# Designing a minibinder against a Pelagicoccus N-acetyltransferase

How can a small helical protein hold on to a surface that mixes exposed backbone, charged arginines and hydrophobic side chains? Polar groups that give up water need replacement partners, while nonpolar groups need a close fit. This site on an N-acetyltransferase from Pelagicoccus poses both problems to a 90-residue binder.

Target sequence: MNNSPVPVLHDAAACKFYTDDGAYLLYSRESDILRIEHVFVPDHLRGQSLAAHLVKQAVAYSDSIGTKVRPICSYAKAFLERSPELHKSIVAPSPPGTPQSDFAGQT

Starting binder: SSEEEIAEEARKTMRELLEKMKKQAEKSGSPAAKSALKSIESALRILENIKGMSAEEIKKKFGDELLDAVEGLEDEDVEKIFSALSKLTS

The predicted pose of the binder on its target:
Amino acid sequence: MNNSPVPVLHDAAACKFYTDDGAYLLYSRESDILRIEHVFVPDHLRGQSLAAHLVKQAVAYSDSIGTKVRPICSYAKAFLERSPELHKSIVAPSPPGTPQSDFAGQT
Amino acid sequence: SSEEEIAEEARKTMRELLEKMKKQAEKSGSPAAKSALKSIESALRILENIKGMSAEEIKKKFGDELLDAVEGLEDEDVEKIFSALSKLTS
């Protein structure tokens, strides 16, 4: 049976995965890490696993370009923690206290 | 402050958040909001019977329902819900 999820479009210039219905995921690049920054699903589309689908697409894209995913937003973090088949594609979020300057390096 | 008090407070927090989400979904009135309501109502039913569940059953069954229920919520609210889940299973 051909069960296709809602089509997810990718605007690489905007670092955005989205659907025609207005759901989207924003990411950023940090060297070889793809950071999932935000996932938005309109209220009338909630409960259809669109957020999970968007996160999966971002992980697949990250794999295709040789990066690892760092989930920043809480939904992506919770979803990926509960998706053990994806753990090889993921890094833990870096703590914000790892700076290069003398004043910020007091951790 | 015992483990029972921590679990009870986590349950109350979870119920309050889920009820708020339910009211918001009901206000929407859209057909897709009906799917969100189903997930939220399922999570509330599990929460009402949670004392009869093992920690492992809570982690698996309730956690999956919560992921569906929190789809599209603000980051802070998602974090609060999954923090509360952790306290219920510790």

All complexes here are models, and every binding outcome is predicted from them, not measured. Each variant is made from the template, the best design so far, and compared with it. Edits always refer to the binder.

## 1. Ser39Lys

Problem: What does Ser39Lys do in helix 2?

Solution: The edit is computed to be favorable. Serine has no steady contact, whereas lysine hydrogen-bonds to the backbone of target Gly47. Its reach probably explains the gain, even though binder Ser30 and Ala69 lose contacts. This variant becomes the template.

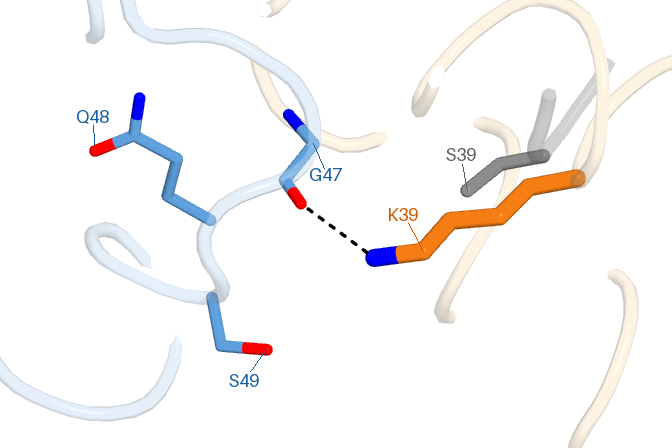
Ser39Lys beside target Gly47, Gln48 and Ser49, with the old side chain gray, the new one orange and target residues blue. Dashes in these pictures mark polar contacts in a single prediction; the description keeps to bonds found in a majority of the models.

## 2. Glu79Lys

Problem: How does the charge reversal Glu79Lys fare in helix 4?

Solution: It is computed to be unfavorable. Glutamate hydrogen-bonds to target Ser74, which lysine only grazes. Losing that acceptor is a plausible cause, and the template keeps Glu79.

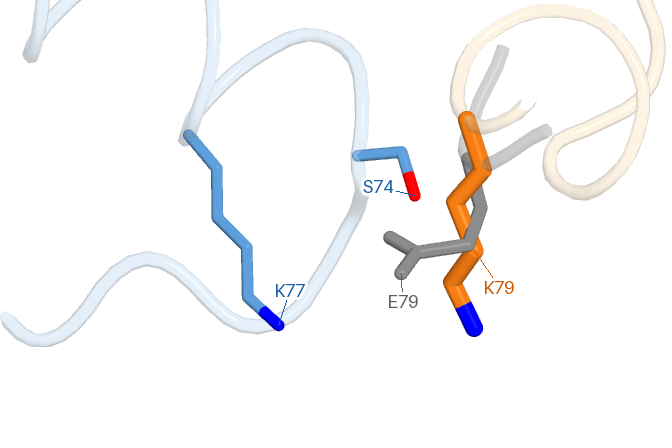
Glu79Lys with target Ser74 and Lys77.

## 3. Leu73Gln

Problem: What follows from Leu73Gln, in the loop between helices 3 and 4?

Solution: The computed effect is strongly favorable. Leucine finds no lasting partner, but glutamine lies against target Arg46 and hydrogen-bonds to it. The backbone of binder Gly72 also bonds to Arg46, and binder Ser30 regains target His44. An amide seems to suit the arginine's guanidinium group better than a hydrocarbon does. Gln73 joins the template.

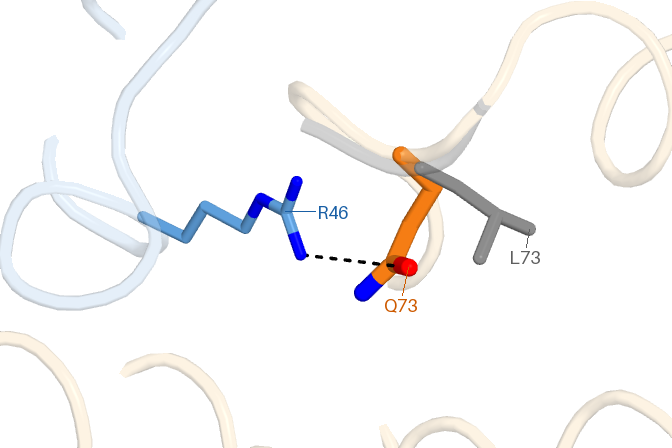
Leu73Gln with target Arg46.

## 4. Phe82Gln

Problem: What is the effect of Phe82Gln in helix 4?

Solution: The change is computed to be unfavorable. Both residues touch target Ala78, but a ring probably covers its methyl group better than an amide. Binder Glu71 and Asp75 also lose some hydrogen bonds. Phe82 stays.

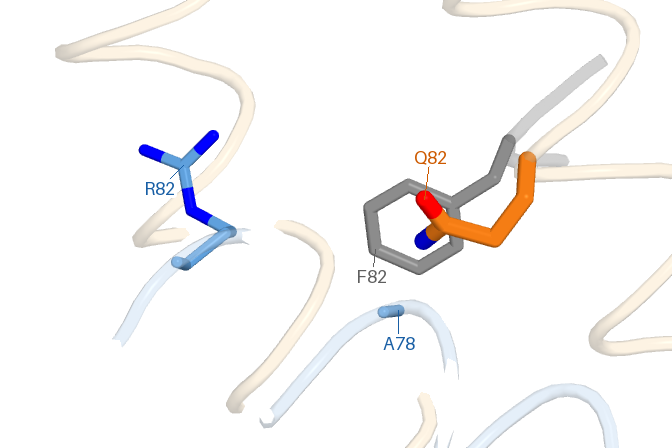
Phe82Gln with target Ala78 and Arg82.

## 5. Ala36Asn

Problem: Does Ala36Asn, in helix 2, make a difference?

Solution: It is computed to be neutral. Asparagine keeps alanine's contact with target Arg46 and also reaches Gly47, but makes no hydrogen bond. The extra touch apparently adds little, and the template is unchanged.

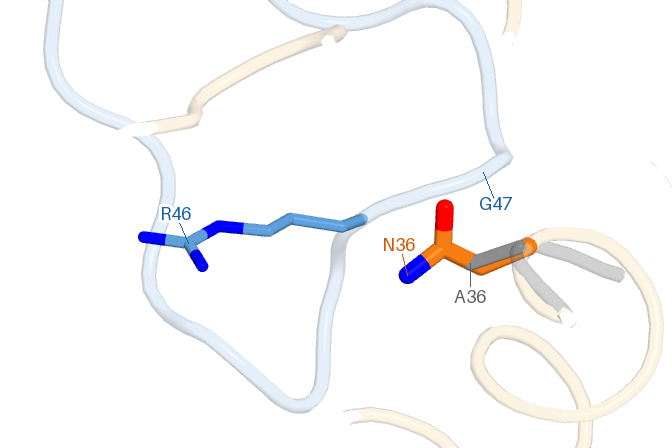
Ala36Asn with target Arg46 and Gly47.

## 6. Lys60Gln

Problem: What happens when Lys60Gln removes a charge from helix 3?

Solution: Predicted binding is about the same. Either residue bonds to target Arg82 through its own backbone, which may explain why the side chain matters little. Lys60 remains.

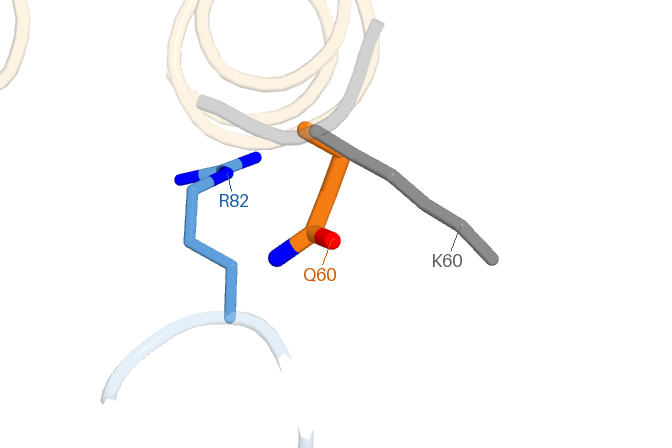
Lys60Gln with target Arg82.

## 7. Asp75Leu

Problem: How does helix 4 respond to Asp75Leu?

Solution: This is computed to be highly unfavorable. Aspartate hydrogen-bonds to both the side chain and backbone of target Ser74. Leucine is similar in size but its side chain can make neither bond, a likely reason why no reliable complex emerges. The edit is dropped.

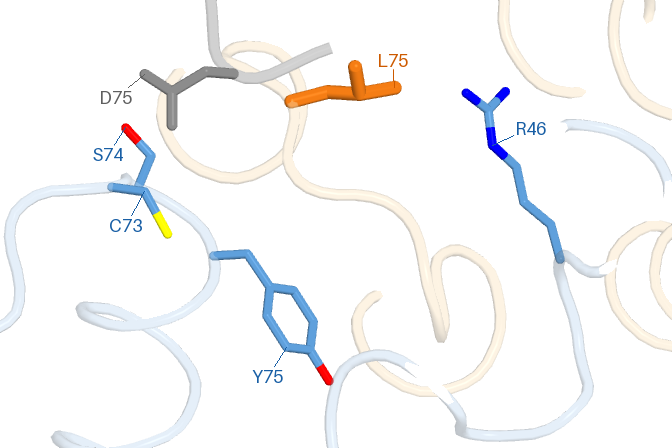
Asp75Leu laid onto the template's pose, with target Arg46, Cys73, Ser74 and Tyr75.

## 8. Glu71Thr

Problem: What does Glu71Thr do in the loop after helix 3?

Solution: The computed outcome is very unfavorable. Glutamate bonds to the target backbone from Gly47 through Ala51, where a loop enters a helix. Such sites often present backbone NH groups that welcome a negative charge. Short, uncharged threonine probably cannot satisfy them, and the binder's placement becomes uncertain. Glu71 is retained.

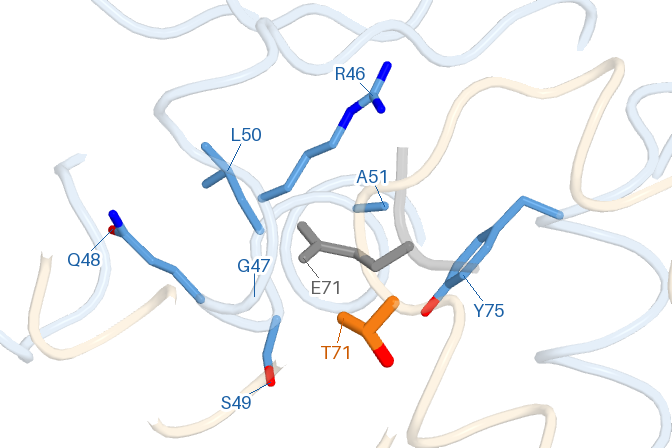
Glu71Thr with target Arg46 through Ala51 and Tyr75.

## 9. Gln24Glu + Ala36His

Problem: What comes of Gln24Glu + Ala36His, in helices 1 and 2?

Solution: Together they are computed to be neutral. Gln24 only brushes target Arg46, and Glu24 has no steady partner. His36 rests on Arg46 as alanine does. Elsewhere, gains by binder Asp68 may offset losses by Ser30. Neither edit is kept.

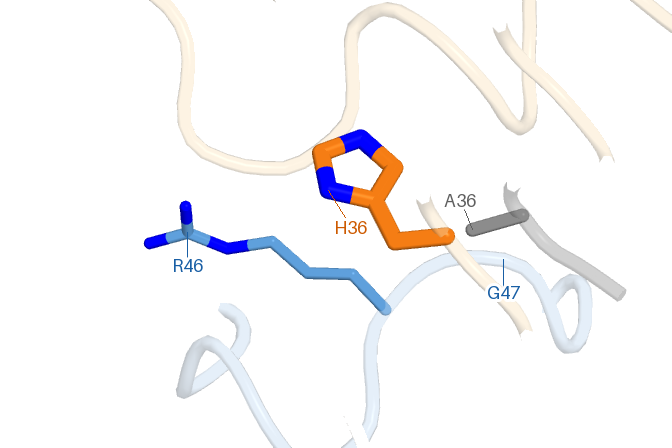
Ala36His with target Arg46 and Gly47.

## 10. Glu71His + Gly72Tyr

Problem: How does the loop take Glu71His + Gly72Tyr?

Solution: The pair is computed to be strongly unfavorable, and no dependable pose is found. Histidine removes the carboxylate that meets the target backbone, while tyrosine adds bulk where the binder backbone bonds to target Arg46. Either could be responsible. The template stands.

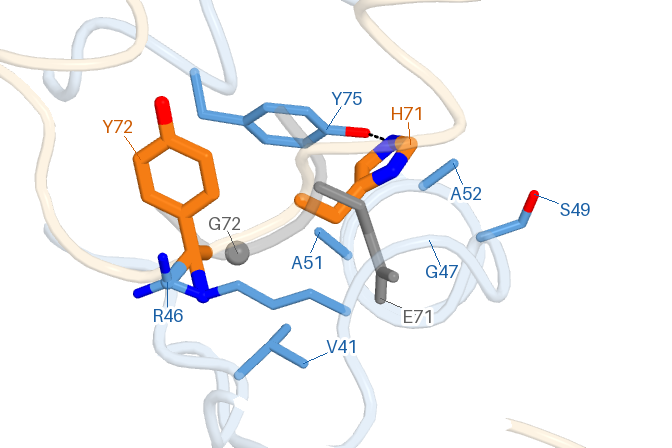
Glu71His + Gly72Tyr with target Val41, Arg46, Gly47, Ser49, Ala51, Ala52 and Tyr75.

## 11. Lys39Glu

Problem: What does Lys39Glu change in helix 2?

Solution: The reversal is computed to be unfavorable. The bond to the backbone of target Gly47 disappears, as does the packing of binder Gln73 on target Arg46. Serine and glutamate both fail to engage, suggesting that this position needs length together with a hydrogen-bond donor. Lys39 stays.

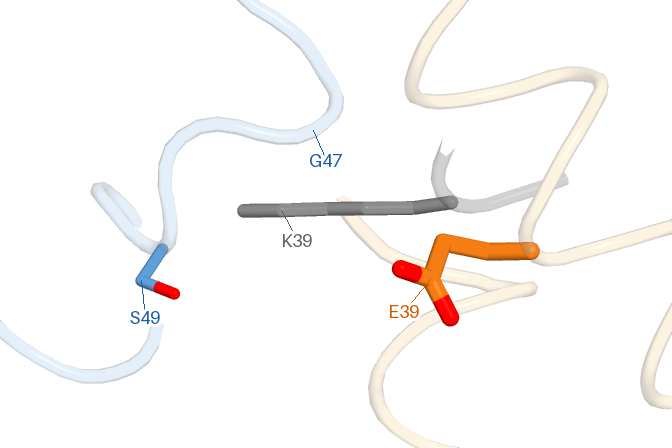
Lys39Glu with target Gly47 and Ser49.

## 12. Val70Phe

Problem: What is the result of Val70Phe at the end of helix 3?

Solution: It is computed to be highly unfavorable. Both side chains make only glancing contact with target Tyr75, so the contacts do not explain the large loss. Valine is kept.

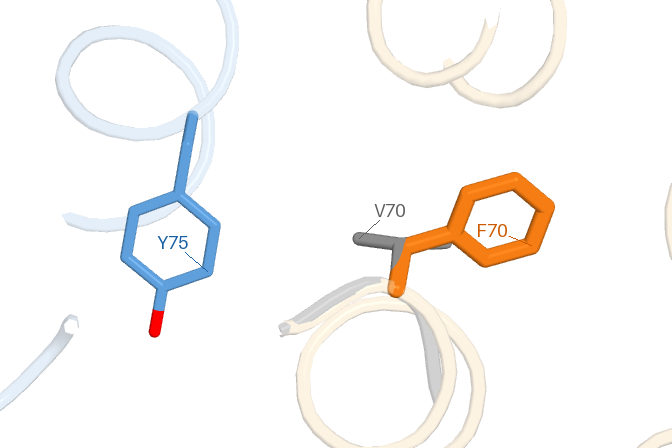
Val70Phe with target Tyr75.

## 13. Leu67Ala + Gly72Asn

Problem: How does Leu67Ala + Gly72Asn, in helix 3 and the following loop, compare?

Solution: The combination is computed to be very unfavorable. Leucine nestles against target Tyr75, Ala78 and Phe79, a hydrophobic patch that alanine is probably too small to cover. Asparagine may also disturb the loop's backbone bond to target Arg46. The model gives no trustworthy pose, and the blame cannot be divided. Both edits are discarded.

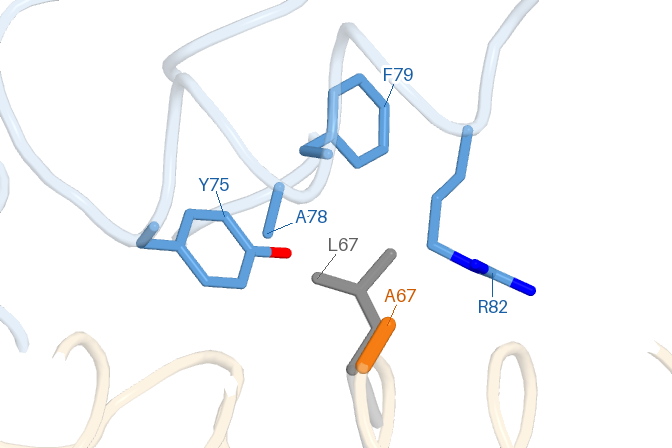
Leu67Ala laid onto the template's pose, with target Tyr75, Ala78, Phe79 and Arg82.

## 14. Gly72Val

Problem: What does the loop edit Gly72Val do on its own?

Solution: A strongly unfavorable effect is computed, again without a reliable pose. Glycine bonds to target Arg46 through its backbone, and may be needed for a tight fit or an unusual backbone conformation. That would also fit the tyrosine and asparagine variants, although those carry other edits. Gly72 remains.

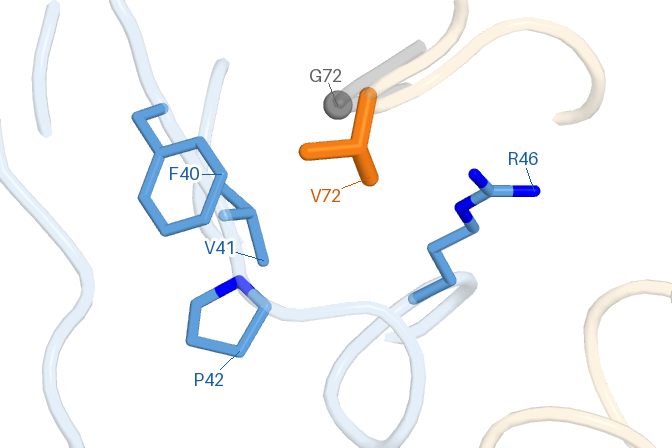
Gly72Val with target Phe40, Val41, Pro42 and Arg46.

## 15. Lys59Met

Problem: Does Lys59Met, in helix 3, matter?

Solution: The edit is computed to make little difference. Methionine preserves the bond from the binder backbone to target Arg82, so the side chain seems secondary. Binder Lys60 and Glu71 lose some hydrogen bonds at no evident cost. The template keeps lysine.

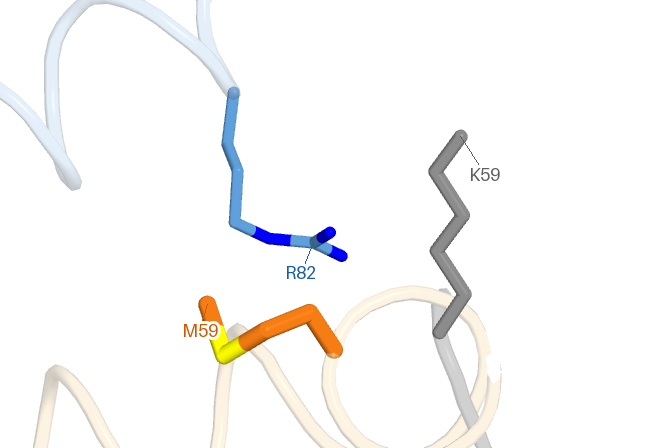
Lys59Met with target Arg82.

## 16. Asp75Leu + Glu79Phe

Problem: What does Asp75Leu + Glu79Phe do to helix 4?

Solution: These edits are computed to be highly unfavorable, leaving the pose uncertain. Asp75's bonds to target Ser74 are given up, along with Glu79's slight touch on it. Asp75Leu alone does comparable damage, so phenylalanine offers no rescue and its own effect is unknown. Neither is carried forward.

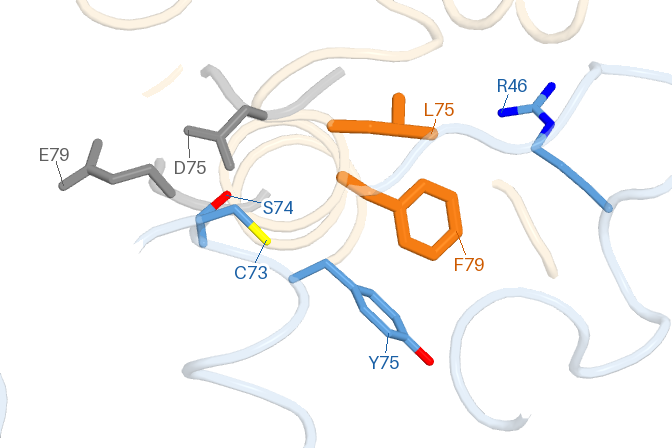
Asp75Leu + Glu79Phe with target Arg46, Cys73, Ser74 and Tyr75.

## 17. Ser35Gln + Glu71Asp

Problem: What follows from Ser35Gln + Glu71Asp, in helix 2 and the loop after helix 3?

Solution: The pair is computed to be favorable. Gln35 still touches target Gly47 but lacks serine's bond to its backbone. Asp71 keeps the negative charge on a shorter arm, bonding to the backbone of target Leu50, Ala51 and Ala52, and to Tyr75. Binder Lys39 gains a bond to target Ser49, while binder Leu67 and Val70 gain packing on target Arg82 and Tyr75, respectively. The shorter acid may seat the binder more snugly, but neither edit is tested alone. Both enter the template.

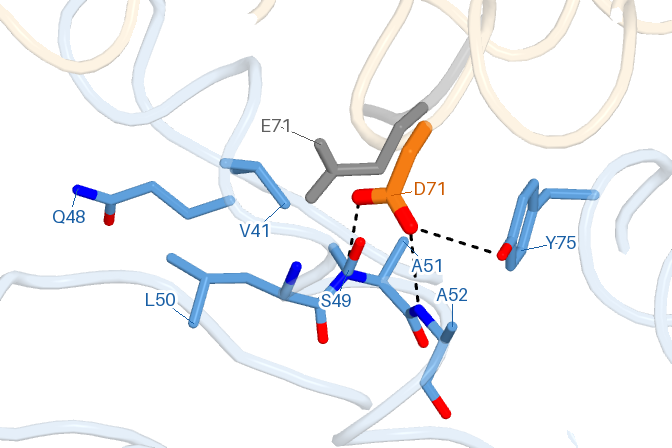
Glu71Asp with target Val41, Gln48 through Ala52 and Tyr75.

## What the target wants

The best design carries Ser35Gln + Ser39Lys + Glu71Asp + Leu73Gln. It has a confidently modeled interface and is predicted to bind far better than the starting binder.

Final binder: SSEEEIAEEARKTMRELLEKMKKQAEKSGSPAAKQALKKIESALRILENIKGMSAEEIKKKFGDELLDAVDGQEDEDVEKIFSALSKLTS

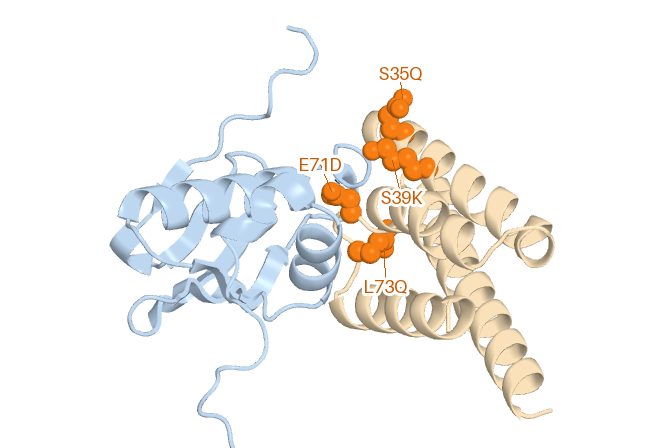
The final complex, with the target pale blue, the binder pale orange and side chains that differ from the start as orange spheres.

The predictions favor an interface built around two binder carboxylates. One, at position 71, meets the target backbone around Leu50 and Ala51, with aspartate in the best design. The other, Asp75, bonds to target Ser74. Between them, glycine at 72 and glutamine at 73 engage target Arg46. Position 39 favors lysine, a long donor that reaches target Gly47.

Beside this polar network, the models favor keeping binder Leu67, Val70 and Phe82 against the patch formed by target Tyr75, Ala78 and Phe79, though Leu67 is never edited alone. Binder positions 36, 59 and 60 tolerate the replacements tried.

The predictions argue against losing either central carboxylate, adding a side chain at 72, placing a bulky ring at 70 or a polar amide at 82, and reversing the charge at 39 or 79.